# A nanobody against a Flavobacteriaceae lipocalin-like protein

The target was a lipocalin-like protein from Flavobacteriaceae, possibly a single domain of it.

Target sequence: MKILGLNFFLGLTMAMAIQSCDNDDDGKGQENDITGQWHLYQRFDGDGIDPVDNGKTLTFTEENNFIDSFLPDCQGTFSMDNDTITIDMPCKDEPIQYVFSFEEMNLILVELPSTCDEGCYDIYKKK

Starting nanobody: EVQLVESGGGVVQPGGSLRLSCVASRIIVSKKVMAWYRQTPGNQRDWLATIFVGGYKMYADSVKGRFTVSRDNAKNTVYLQMNSLRPEDTALYYCRDNKNDYWGQGTLVTVSS

The target site combined hydrophobic strand residues, including F44, I49, V99, I108, V110, Y121 and I123, with the acidic E103, E104, D117 and E118. Both chains are numbered sequentially, without an antibody scheme.

All structures and outcomes here were computed, and real binding may differ. Every substitution was in the nanobody, and each mutant was compared with its parent, the best design up to that point.

## CDR2 and the surface around target Y121

Grafting Y56->R + M58->L onto the starting design greatly loosened its predicted grip. In CDR2, Y56 had rested on target V99, and M58 on target V110 and G119. The mutant could not be placed reliably, so lost packing was only a possible cause.

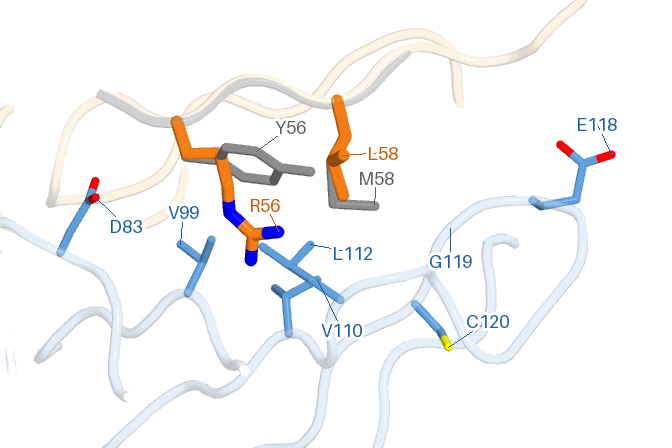
Y56->R + M58->L overlaid on the parent's pose near target V99, V110 and G119, with old side chains gray, new ones orange and target residues blue. Each close-up shows one of several predicted models, with close polar atoms joined by dashes; some don't hold up in repeat predictions, and the text doesn't count them.

N98->W was a predicted downgrade to binding. In CDR3, N98 had lain against target Y121 and hydrogen-bonded to it. No dependable pose emerged, but tryptophan may have been too bulky to preserve that arrangement.

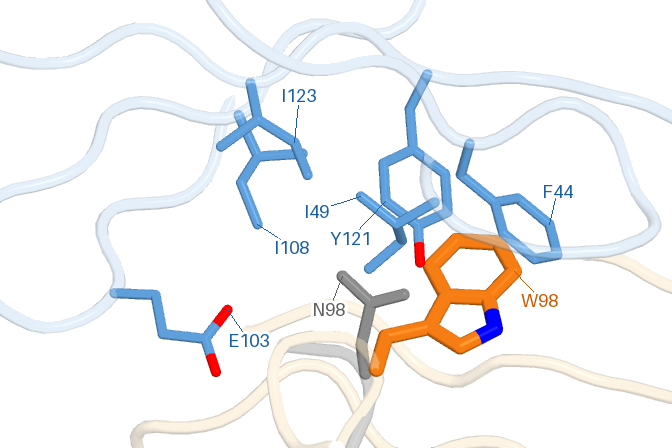
N98->W overlaid on the parent's pose near target F44, I49 and Y121.

Relative to the parent, G54->R + M58->Y was expected to bind far worse. G54 had only grazed target D83 and S101, while M58 lay on target V110 and G119. Either larger side chain could have crowded CDR2, though the mutant's placement was uncertain.

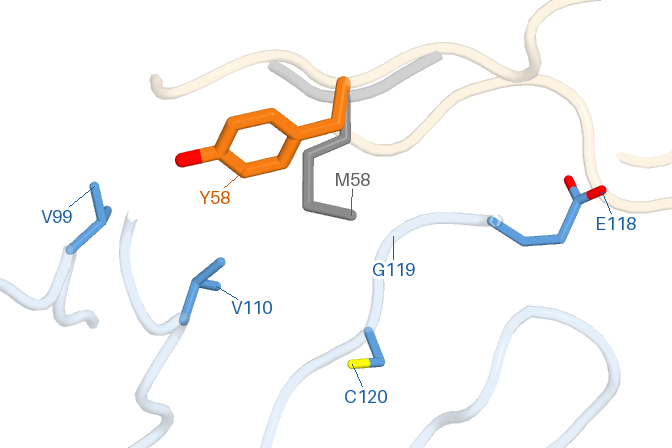
M58->Y overlaid on the parent's pose near target V110 and G119.

Introducing T50->I loosened the modelled grip. T50, in CDR2, had made no consistent target contact and the mutant had no reliable pose, so the contacts did not explain the loss.

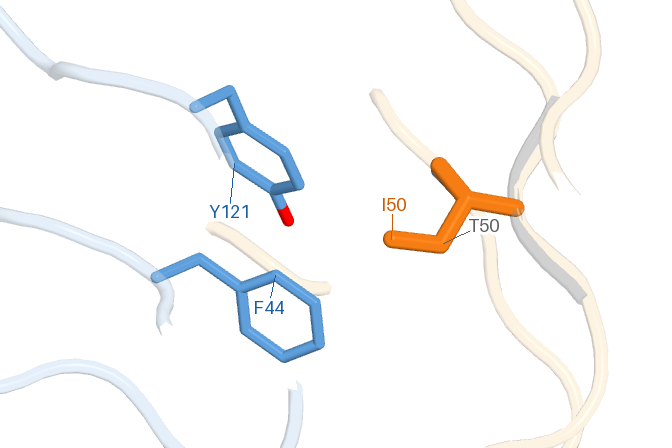
T50->I overlaid on the parent's pose near target F44 and Y121.

V33->T + N98->Q was a computed upgrade and became the parent. In CDR1, V33 had packed against target E103 and I108. Threonine, similar in size but bearing a hydroxyl, made backbone and side-chain hydrogen bonds to that glutamate. Q98 gave up the hydrogen bond to target Y121, and K32 stopped packing on target E103. Position 33 was thus the likelier source of the gain, although it was not tested alone.

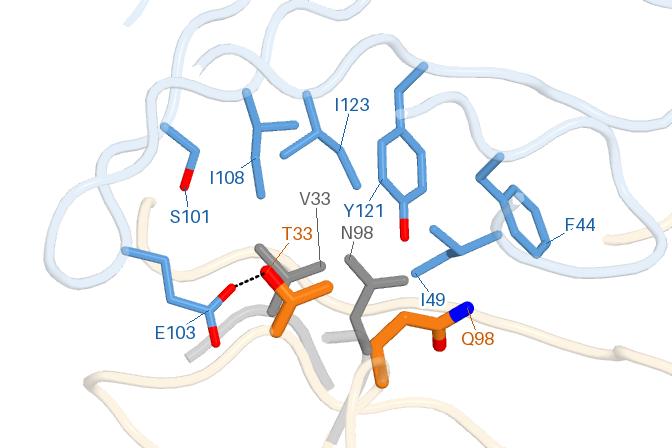
V33->T + N98->Q beside target F44, E103, I108 and Y121.

Against this new parent, F52->L was predicted to bind better, and it was kept. The CDR2 phenylalanine had covered target I108, V110 and Y121, whereas leucine sat on target S101 and I108. Q98 gained packing and a hydrogen bond with target Y121, and M58 reached target C120. The smaller hydrophobe may have let its neighbours settle closer.

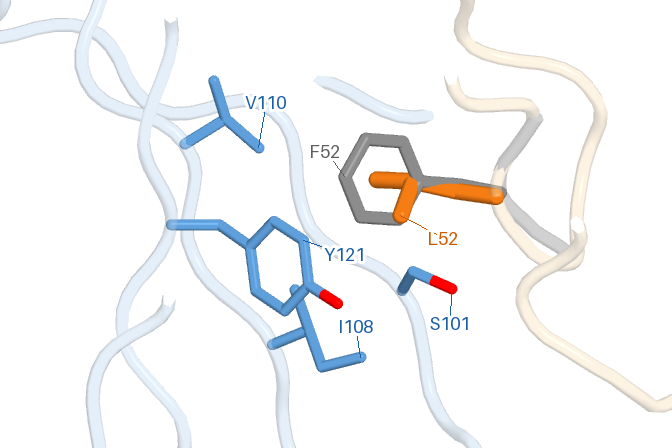
F52->L beside target S101, I108, V110 and Y121.

## CDR1 and the target's E103 and E104

Grafting K32->N + D97->K onto the parent sharply weakened its predicted grip. K32 lost its salt bridge to target E104. Replacing D97 in CDR3 removed a negative charge near target E103, but the new lysine only brushed target E104. W47 and Y56 also lost packing.

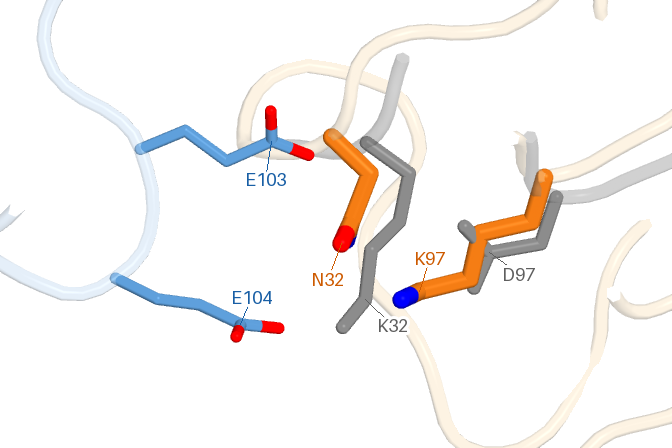
K32->N + D97->K beside target E103 and E104.

T33->G was a large downgrade to modelled binding. T33 had hydrogen-bonded to target E103, and the mutant found no trustworthy pose. Glycine lacks the hydroxyl and may also have made the loop too flexible.

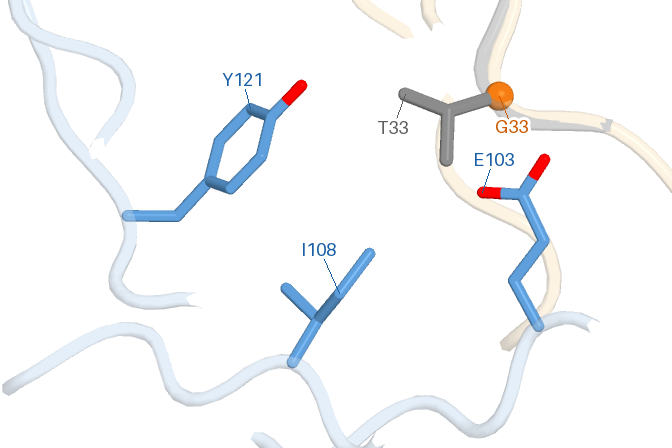
T33->G overlaid on the parent's pose near target E103, I108 and Y121.

Relative to the parent, K32->N alone was expected to bind far worse. Neutral asparagine merely skimmed target E103 and could not replace the salt bridge to target E104. K99 also lost its bridge to target E103. This suggested that the acidic edge needed a positive partner at position 32.

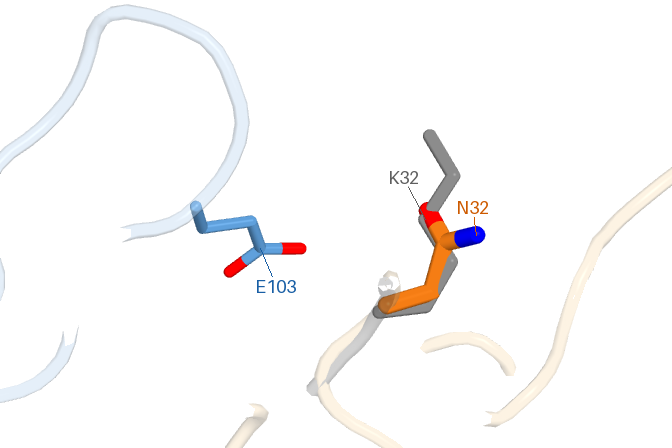
K32->N near target E103, with the parent overlaid on the mutant's pose.

## CDR2 and CDR3 across the strands

Adding L52->F + Q98->L greatly loosened the computed grip. L52 had contacted target S101 and I108, and Q98 target F44 and Y121. The pose was unresolved, but the pair restored the less favored phenylalanine and removed the amide that hydrogen-bonded to target Y121.

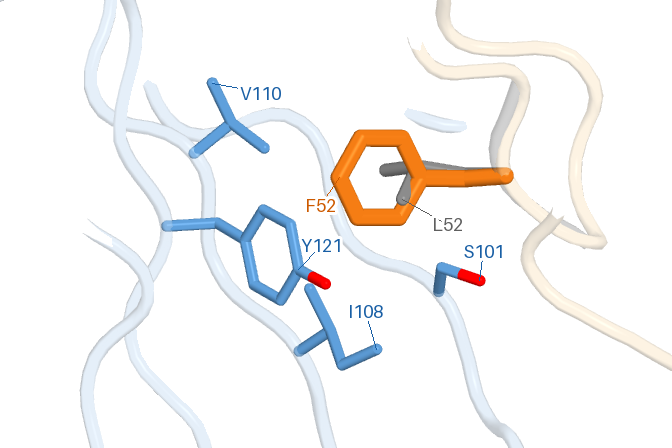
L52->F overlaid on the parent's pose near target S101, I108 and Y121.

M58->Q + K99->P was a major predicted downgrade. Q58 traded packing on target G119, C120 and Y121 for a hydrogen bond to that cysteine's backbone. P99 still met target I49 and I123 but lacked lysine's polar links to target E103 and N106. L52 lost its packing too, and neither substitution could be blamed separately.

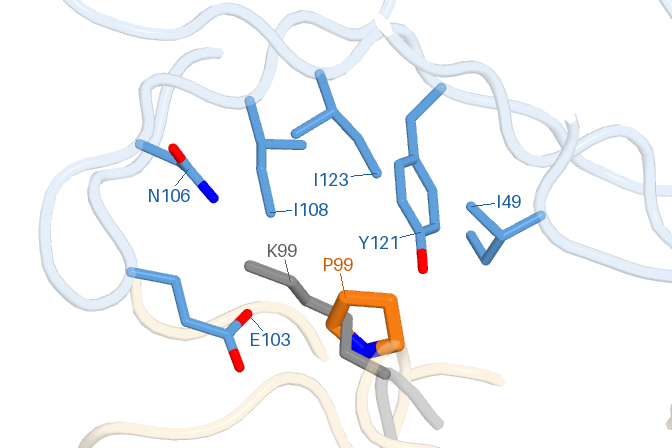
K99->P beside target I49, E103, N106 and I123.

Compared with the parent, Y56->E was predicted to bind much worse. The tyrosine had lain across target V99 and V110. Glutamate gave no credible pose, and was presumably a poor match for a nonpolar patch on an acidic protein.

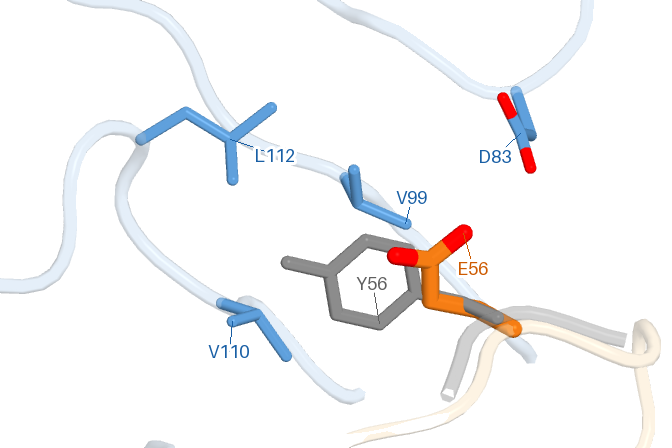
Y56->E beside target D83, V99 and V110.

Grafting D97->Y + Q98->R onto the parent severely loosened its modelled grip. Y97 moved out of steady contact, while R98 formed a salt bridge to target E103 in place of the hydrogen bond to target Y121. W47 lost target F44 and G46, Y56 lost target V110, and binder D61 approached the like-charged target D117. The new bridge apparently could not offset these costs.

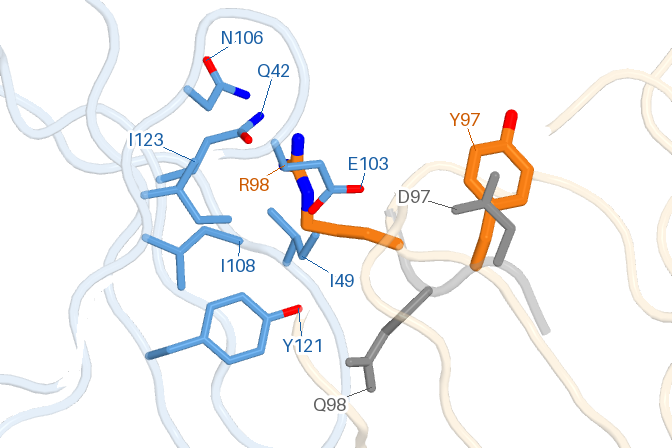
D97->Y + Q98->R beside target E103 and Y121.

## The loops around target E103 and I108

T33->V + T50->H amounted to a large computed downgrade. Valine kept the backbone hydrogen bond to target E103 but lacked the hydroxyl's bond. H50 pressed on target F44 and Y121, where threonine had hardly reached. It may have displaced its neighbours, since Q98 lost target Y121 and L52 lost target I108.

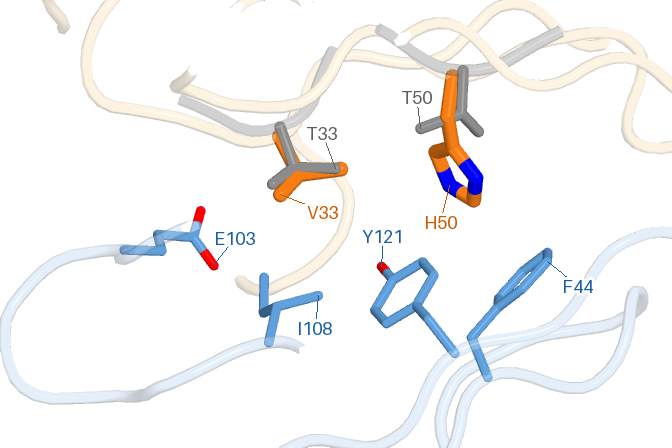
T33->V + T50->H beside target F44, E103 and Y121.

Relative to the parent, T33->D + D97->T was expected to bind far worse. T97 made no lasting contact and removed one acid near target E103, but D33 put another against it, replacing the hydrogen bonds. K99 also lost its salt bridge there. Charge repulsion was a plausible cause.

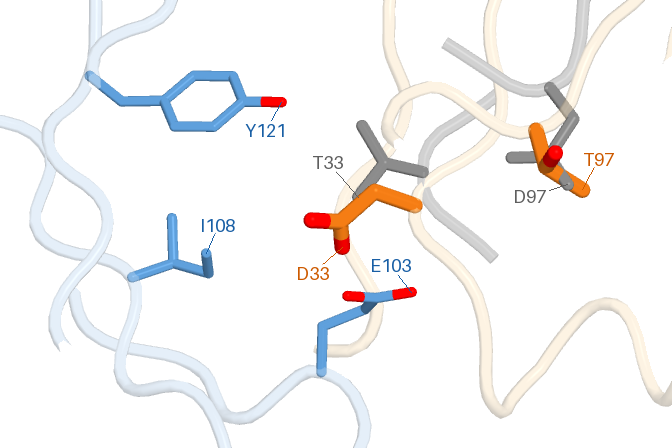
T33->D + D97->T beside target E103, I108 and Y121.

Introducing V53->W + Y56->I greatly weakened the predicted grip. V53 had made a backbone hydrogen bond to target S101 and leaned on target E103, while Y56 covered target V99 and V110. Without a reliable pose, either added bulk or the missing tyrosine ring could have been responsible.

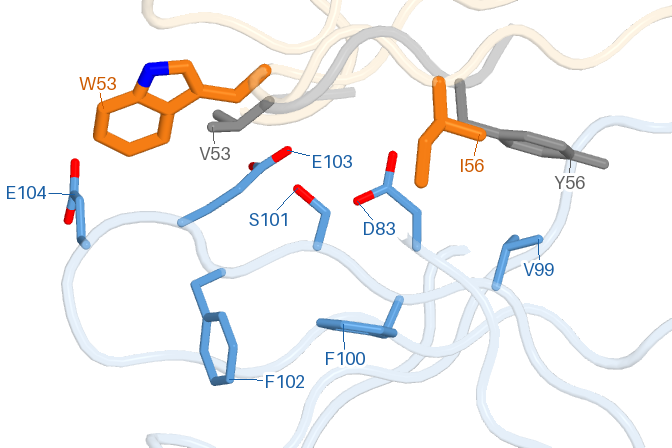
V53->W + Y56->I beside target V99, S101 and E103.

T33->S + K99->L was a predicted upgrade and was carried forward. Serine preserved the hydrogen bonds to target E103. Leucine gave up lysine's bonds to target E103 and N106, but extended its packing from target I49 and I123 to E103, I108 and Y121 as well. Filling this largely hydrophobic patch may have outweighed those bonds and Q98's lost packing on target Y121, though the substitutions were not separated.

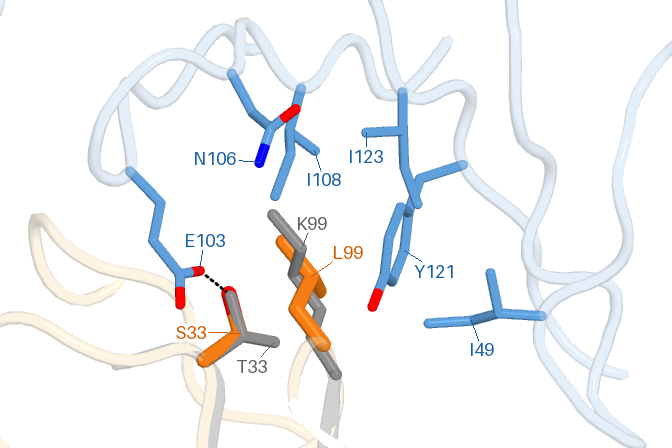
T33->S + K99->L beside target I49, E103, I108, Y121 and I123.

Against that parent, S33->T + D97->Y was modelled to bind worse. T33 kept the hydrogen bonds to target E103, and Y97 replaced the nearby negative charge with only a glancing contact. L99, however, came off target I108 and Y121, perhaps nudged by either larger side chain.

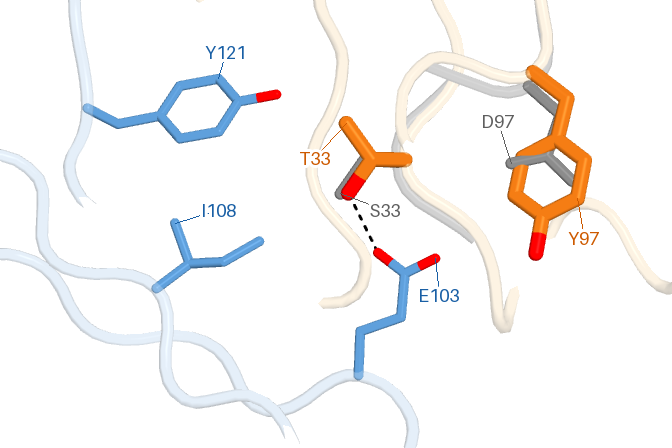
S33->T + D97->Y beside target E103, I108 and Y121.

## The whole interface

The best design carried V33->S + F52->L + N98->Q + K99->L. It was predicted to bind far better than the starting nanobody, with a confidently modelled interface.

Final sequence: EVQLVESGGGVVQPGGSLRLSCVASRIIVSKKSMAWYRQTPGNQRDWLATILVGGYKMYADSVKGRFTVSRDNAKNTVYLQMNSLRPEDTALYYCRDQLNDYWGQGTLVTVSS

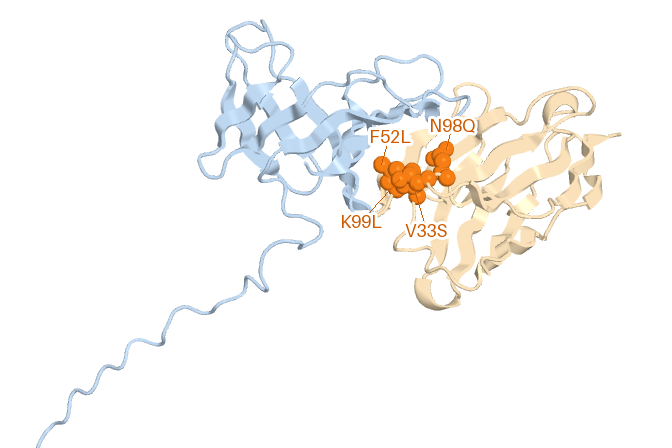
The final complex, with the target pale blue, the binder pale orange and side chains that differ from the start as orange spheres.

At the acidic edge, the predictions favored a lysine at binder position 32 for target E104 and a small hydroxyl side chain at 33 for target E103. Across the strands they favored hydrophobic packing, with L52 on target I108, Y56 on target V99 and V110, and L99 among target I49, I108, Y121 and I123. An amide at 98 supplied a hydrogen bond to target Y121. V53's backbone bond to target S101, M58 along target G119 to Y121, and framework W47 on target F44 completed the interface, though none was tested alone.

The predictions disfavored losing the charge at 32, glycine at 33, acids at 33 or 56, and bulkier residues at 50, 52 or 98, with some of that evidence coming from paired substitutions. Binder D97 looked repulsive beside target E103, yet every mutant that replaced it, always alongside another substitution, was predicted to bind worse.